How does a small helical binder hold a surface where hydrophobic side chains lie among acids, amides and a lysine? It has to cover the greasy parts while finding acceptable company for the polar groups around them. That was the problem for this 89-residue minibinder against a CobQ/CobB/MinD/ParA nucleotide binding domain-containing protein.

Target sequence: MGYKIAFVSQKGGVSKSTLSRALGTTYAAAGWNVKIADLDINQSTSFTWLQRRLKSGVTPEVAVETFGTVASALKVADTYDLMIFDGAPHATKATAEVARLADLVVLPTALSVDDLEPTVRLANTLTGQEGVPIERIAIALSKVGKSKTQLQDARAYLAHTPYFVLDGQVPERDAFVLAQDKGLSIVETPFKGPKAQADELIQNIINRFESLVQSA

Starting binder: MTREEKDIRMAIFYLAFLYLLEVHRANRAIARTRAASGGTGEGQAEIARLEGRKQALAREFHAKVSVLEPFDPANADSAREMVDRLVRR

Backbone model:
């Protein structure tokens, strides 16, 4: 059975698709057979990103498919080394379903109280009511501004939760928007500073996934 | 961390990452074989072959990462442990 990593969030606009694409392109560049399962049937933004990637002729190729249900994604999942679930916005039945199946559940969040509190509430629901083990939850900091104080406060807030908080963060950068407009992911930006920031968080996601899978 | 130190850390990470792929694939094949035919002599022979493949991958990775080890010994050690742990699984 292939591995599964899910990106889920309570709110839209917190970089689920951005991180899904970055993770997917990183694994594909290393030769992994990867599919991104886009669960947002209404917007399908990662599918339209794939169309831009194909038009630009960018390699490696990354498989992206929109699925209306988790069950339909699972029908093809075993043909891939890794399936990455890009969850629908707003917590749904599908969110809980994919979170129970995933080897790692990543919850991206921005740093405001209005972002952090719903993220922790979603993690509490998944672990308290939906049967997801606490150790499978990992919180990723995204859309980070320049304020070191805001970042420190966000990490201090999250340190009071039982959930693993990934080291590193993804800032808001024009380089990332420009890359994705061309069908690149944020780890594929030509700008070395932004790329290094994205690489750090993605490497930490991969390290956490490996730690959980290896469970020695 | 200097630019060169970051480049070496990245190189060690991606070297390990390539070998992790093959070990993950071997572990998945072992699991499939055990579920389908683990009680047969043919199934046990295939599991033994795949376990040998994992050991060979670990030895090859160790040889390759040793070239980079003088530049970042701690990161090379961490990468070896990551691969070895997956091989032992």
């Amino acid at each position: 059975m292939g591995y599964k990593i899910a990106f889920v969030s309570q709110k839209g606009g917190v970089s689920k698709s951005t991180l899904s694409r970055a993770l997917g392109t990183t694994y594909a560049a290393a030769g992994w057979n990867v599919k991104i399962a886009d669960l947002d049937i209404n917007q399908s933004t990662s599918f339209t990103w794939l169309q831009r990637r194909l038009k630009s002729g960018v390699t490696p190729e990354v498989a992206v498919e929109t699925f209306g249900t988790v069950a339909s994604a699972l029908k093809v999942a075993d043909t891939y080394d890794l399936m990455i679930f890009d969850g629908a916005p707003h917590a749904t039945k599908a969110t809980a379903e994919v979170a129970r199946l995933a080897d790692l559940v990543v919850l991206p969040t921005a740093l405001s109280v209005d972002d952090l509190e719903p993220t922790v509430r979603l993690a509490n629901t998944l672990t308290g009511q939906e049967g997801v083990p606490i150790e499978r939850i990992a919180i990723a900091l995204s859309k980070v501004g320049k304020s070191k104080t805001q970042l420190q406060d966000a990490r201090a807030y999250l340190a009071h939760t039982p959930y693993f908080v990934l080291d590193g963060q993804v800032p808001e950068r024009d380089a990332f928007v420009l890359a994705q407009d061309k069908g690149l992911s944020i780890v594929e930006t030509p700008f070395k500073g932004p790329k290094a920031q994205a690489d750090e968080l993605i490497q930490n996601i991969i390290n956490r996934f490996e730690s959980l899978v290896q469970s020695a | 961390m200097t630019r060169e130190e970051k480049d070496i850390r990245m190189a060690i990470f991606y070297l390990a990452f390539l070998y992790l792929l093959e070990v993950h694939r071997a572990n998945r094949a072992i699991a499939r074989t055990r579920a389908a035919s683990g009680g047969t002599g043919e199934g046990q022979a295939e599991i033994a072959r795949l376990e040998g493949r994992k050991q060979a991958l670990a030895r090859e990775f160790h040889a390759k990462v040793s070239v980079l080890e003088p530049f970042d010994p701690a990161n090379a050690d961490s990468a070896r442990e990551m691969v070895d742990r997956l091989v032992r699984r």

The structures and outcomes were all computed rather than measured, so read every binding effect as a prediction. Each candidate was built from, and compared with, the best design so far, which I call the baseline.

Given L86N, the model expected greatly diminished binding. L86, on the binder's third helix, had rested against target Q214, and the candidate had no reliable pose. Asparagine is similar in size but much more polar, so the leucine's hydrophobic surface may have mattered.

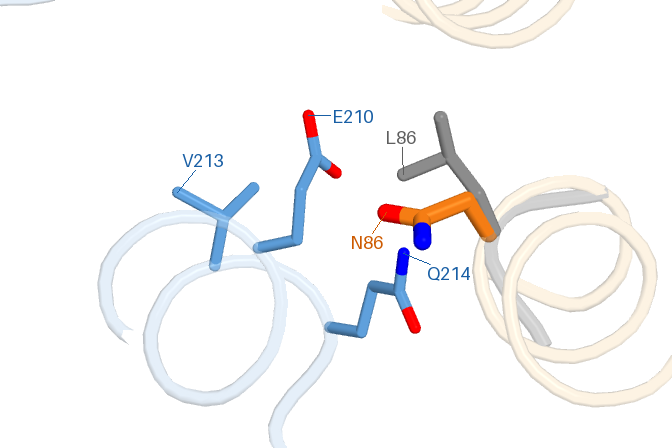
L86N overlaid on the earlier pose near target E210, V213 and Q214, with the old side chain gray, the new one orange and target residues blue. Dashes in these pictures mark polar contacts in a single prediction; some don't hold up in repeat predictions, and the text doesn't count them.

With R3G and F17S, the complex was predicted to form less readily. On the binder's first helix, R3 had sat near the like charge of target K192, while F17 had nestled among target T26, Y27, A30, W32 and I206. Losing that hydrophobic cover probably outweighed any relief of repulsion, though no dependable pose emerged to check.

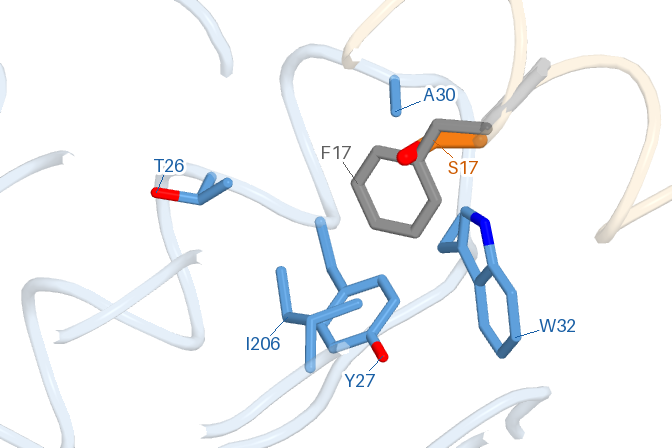
F17S beside target T26, Y27, A30, W32 and I206.

Under L18Y and N27E, modeled binding was worse. Both positions lie on the first helix, where L18 had touched target A30 and N27 had no steady partner. The candidate could not be placed confidently, so either the bulkier ring or the added charge could have been responsible.

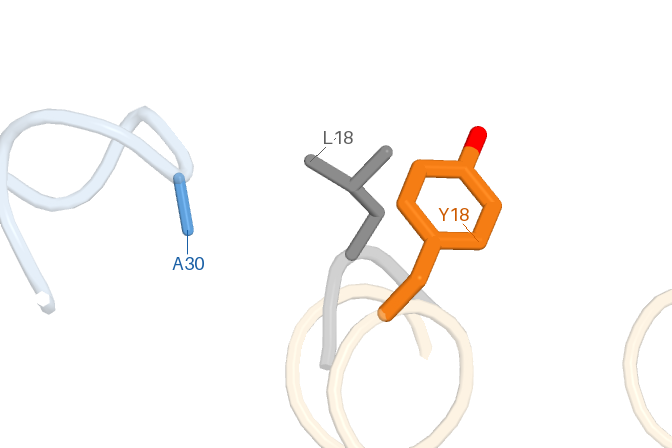
L18Y beside target A30.

Given L21G and H24R, expected binding fell sharply, and the pose became uncertain. Binder L21 had covered target G31 and W32. Binder H24 had fitted against target Y3, W32 and E210, hydrogen bonding to Y3 and E210. A long, flexible arginine may be a poor replacement for a compact ring that can both donate and accept hydrogen bonds.

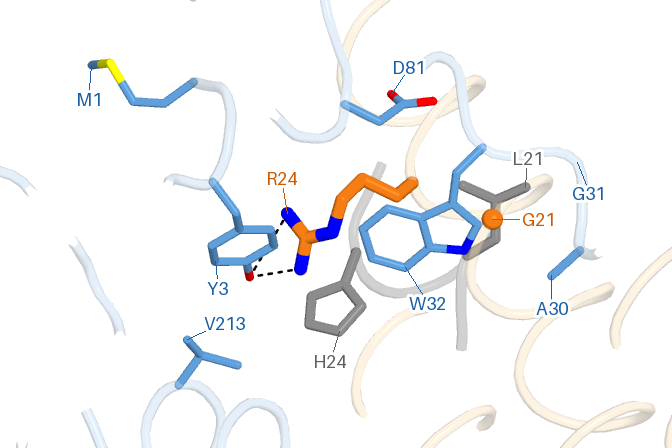
H24R and L21G with target M1, Y3, A30, G31, W32, D81 and V213.

With L18F and L21G, the modeled complex formed far more readily, and this pair entered the baseline. F18 only grazed target A30, and G21 only grazed target W32. Binder F17 gained a backbone hydrogen bond to target W32, while binder R28 lost one to the backbone of target Y80. Removing the leucine at 21 may have let the helix settle against the tryptophan, but the contacts do not fully explain so large a gain. The result also made H24R the likelier culprit in the previous candidate.

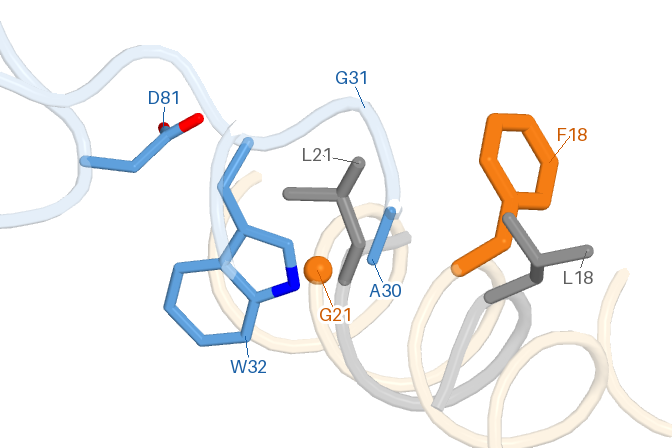
L21G and L18F with target A30, G31, W32 and D81.

Under R3D and K6H, predicted binding was far better, and both were carried forward. Near the start of the first helix, D3 now lay against target K192, replacing a like-charge pairing with a complementary one. Where K6 had lacked a steady contact, H6 met target A196 and D199 and hydrogen bonded to the latter. Farther along, binder R25 gained a hydrogen bond to the target G31 backbone and closer contact with target D81. Relief of repulsion is a plausible explanation, although neither substitution was tested alone.

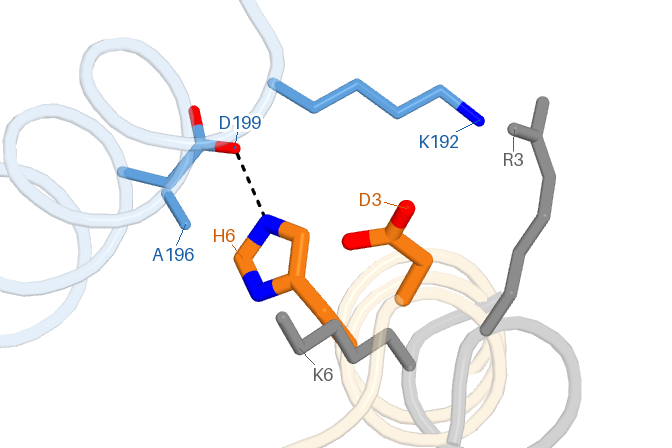
K6H and R3D with target K192, A196 and D199.

Given F18S and G21S, the model expected diminished binding. S21 touched and hydrogen bonded to target W32, but S18 made no lasting contact. Binder H6 let go of target D199, and binder Y14 traded its contact with target T26 for a hydrogen bond to D199. The new hydrogen bonds apparently did not repay what was lost.

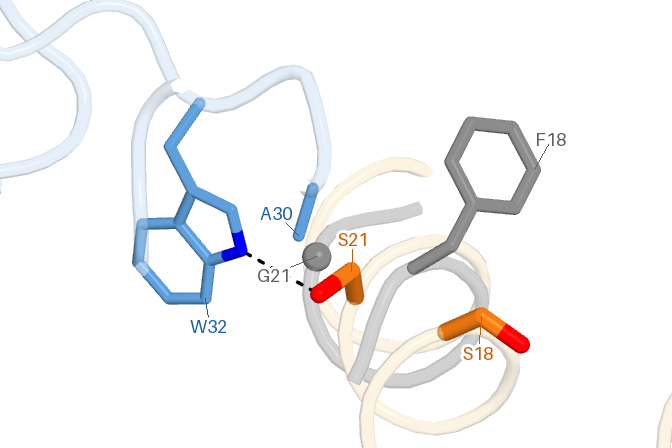
G21S and F18S beside target A30 and W32.

With R28Y and L86N, the complex was predicted to form far less readily. Y28 still touched target M1 but could not keep the arginine's salt bridge to target D81, while N86 stayed against target Q214. Binder F17 also lost contact with target T26 and W32, and binder R89 lost its hydrogen bond to the target V213 backbone. Since L86N had been very costly alone, the salt bridge's share remained unclear.

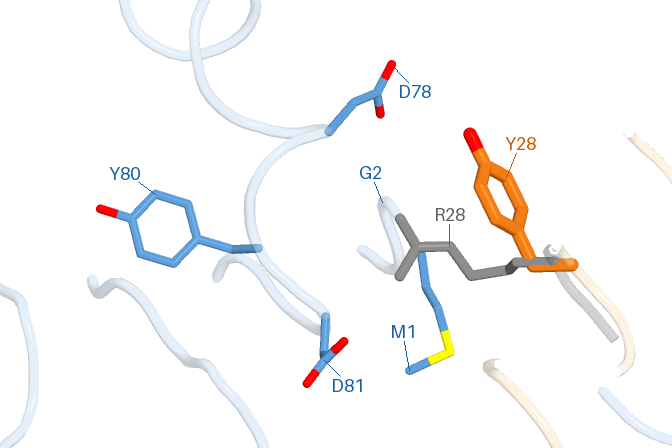
R28Y with target M1, G2, D78, Y80 and D81.

Under L20S and R89P, computed binding was far worse. L20 had leaned on target E210, whereas the smaller serine only brushed E210 and W32, and binder M82 lost its E210 contact too. At the binder's tail, R89 had hydrogen bonded to the backbone of target V213 and A216. Proline has no donor to offer and made no steady contact. Either loss could have mattered.

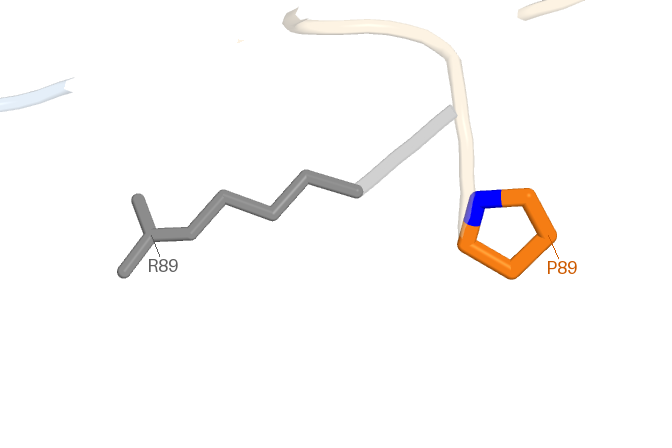
R89P, with the old binder overlaid on the new pose and no target residue close enough to draw.

Given H6E and R25K, expected binding was greatly diminished. E6 gave up the contacts with target A196 and D199, plausibly because two acids repel. K25 kept its positive charge but barely reached target G31 and D81, losing both the hydrogen bond and the salt bridge. Lysine lacks the reach and multiple donors of arginine's guanidinium group. Binder Y14 also left target T26, A29 and A30 for a hydrogen bond to D199.

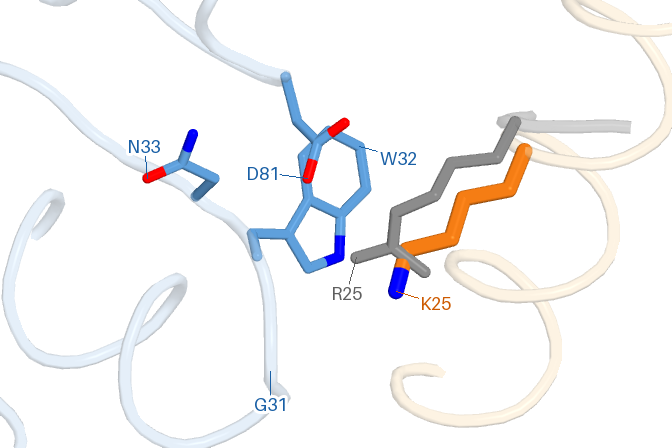
R25K with target G31, W32, N33 and D81.

Upon the single substitution M82S, the modeled complex formed less readily. From the third helix, M82 had lain against target E210 and made a backbone hydrogen bond to target Q214. Serine kept only a faint touch on Q214, suggesting that methionine's length helped bridge this gap.

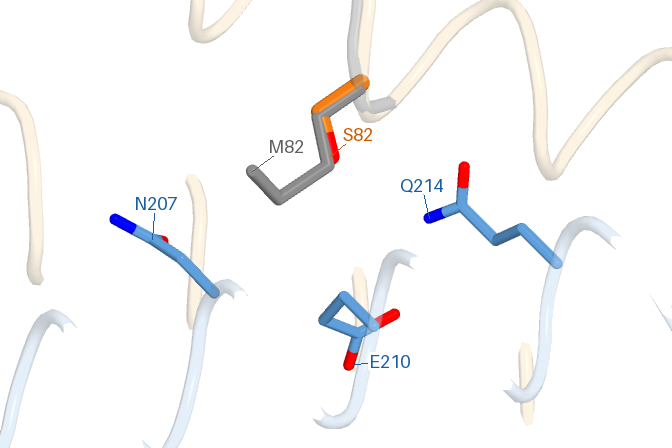
M82S with target N207, E210 and Q214.

Under L20E, predicted binding was far worse, with no trustworthy pose. The substitution put a carboxylate where leucine had contacted target E210. Charge repulsion and the cost of stripping water from an acid are the likely reasons.

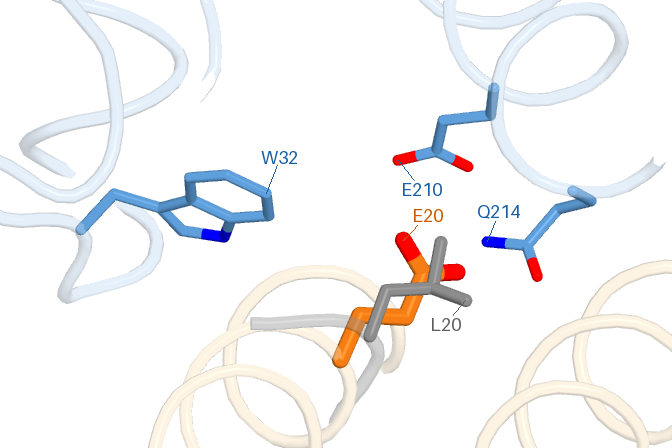
L20E with target W32, E210 and Q214.

Given F17L, the model expected improved binding, and the candidate became the baseline. Leucine kept the contacts with target Y27, A30, W32 and I206 and the backbone hydrogen bond to W32, giving up only T26. No new contact explained the gain. Perhaps a smaller hydrophobe fitted more comfortably, whereas the earlier serine had been too small and polar.

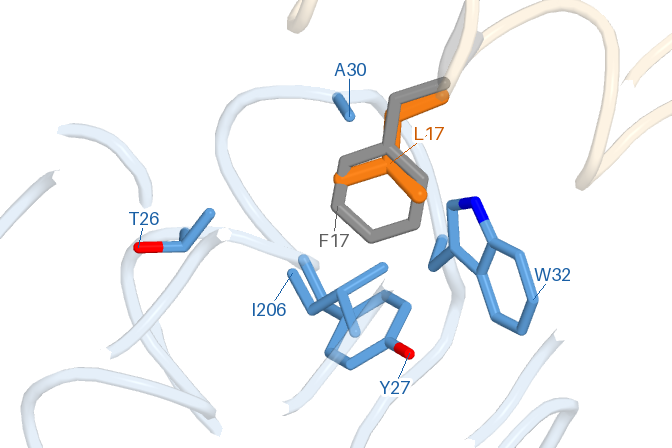
F17L among target T26, Y27, A30, W32 and I206.

With H6R, the complex was predicted to form about as readily, so H6 stayed. Arginine retained the contact with target A196 but did not engage target D199, despite its opposite charge. The histidine's hydrogen bond therefore seemed dispensable.

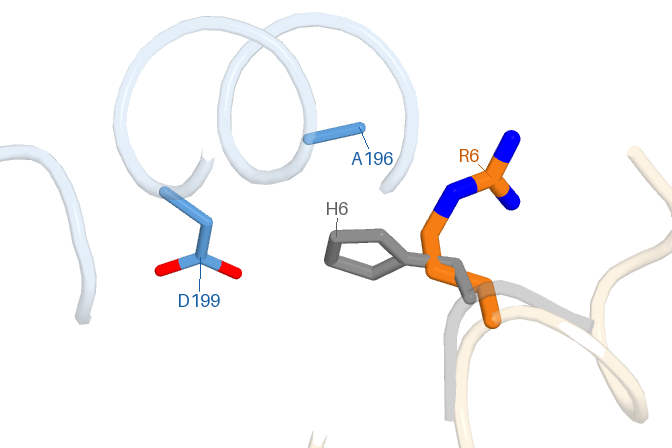
H6R beside target A196 and D199.

Under M10H and F13N, modeled binding was essentially unaffected, and the baseline stood. M10 had contacted target D199 and Q203, while H10 only skimmed target K195 and D199. N13 kept the phenylalanine's contact with target Q203 but lost I206. Binder L17 picked up target T26, which may have offset the thinner packing.

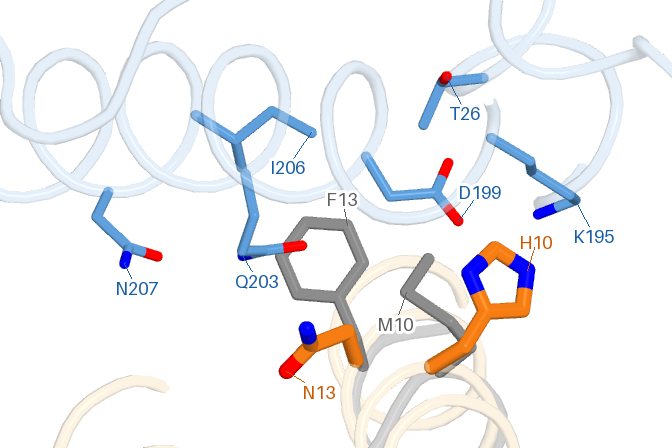
F13N and M10H with target T26, K195, D199, Q203, I206 and N207.

The best design overall carried R3D, K6H, F17L, L18F and L21G. Its predicted binding was far better than the starting binder's, and its interface was modeled with confidence.

Final binder: MTDEEHDIRMAIFYLALFYLGEVHRANRAIARTRAASGGTGEGQAEIARLEGRKQALAREFHAKVSVLEPFDPANADSAREMVDRLVRR

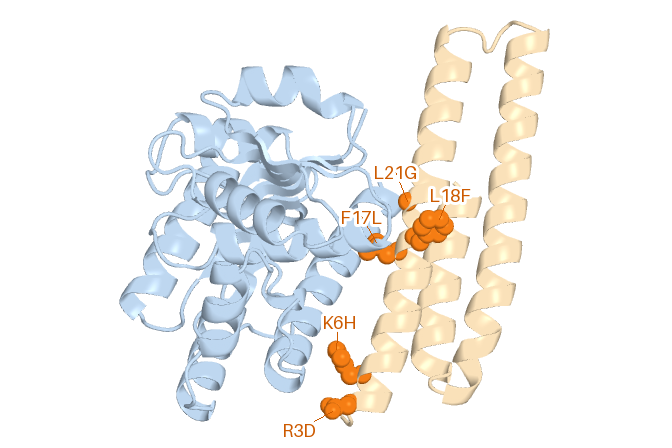
The final complex, with the target pale blue, the binder pale orange and side chains that differ from the start as orange spheres.

What the predictions favored was a first helix with a hydrophobic middle and polar ends matched to the target. Binder position 17 did best with leucine against target Y27, A30, W32 and I206, with binder Y14 covering the neighboring T26, A29 and A30. Leucine was also preferred at 20, against target E210, and binder F18 and G21 were favored as a pair. At one end, the preferred combination was an acid at 3 facing target K192, with histidine or arginine at 6. At the other, the best design kept H24 bonded to target Y3 and E210, and R25 and R28 paired with target D81. Binder M82, L86 and R89 held the target's C-terminal end, while positions 10 and 13 tolerated a more polar pair.

The clearest things to avoid were an acid at binder position 20 and short polar side chains at 82 or 86. On the weaker evidence of paired substitutions, the predictions also argued against serine at 17, 18 or 20, an acid at 6, proline at 89, and replacing H24 or R25.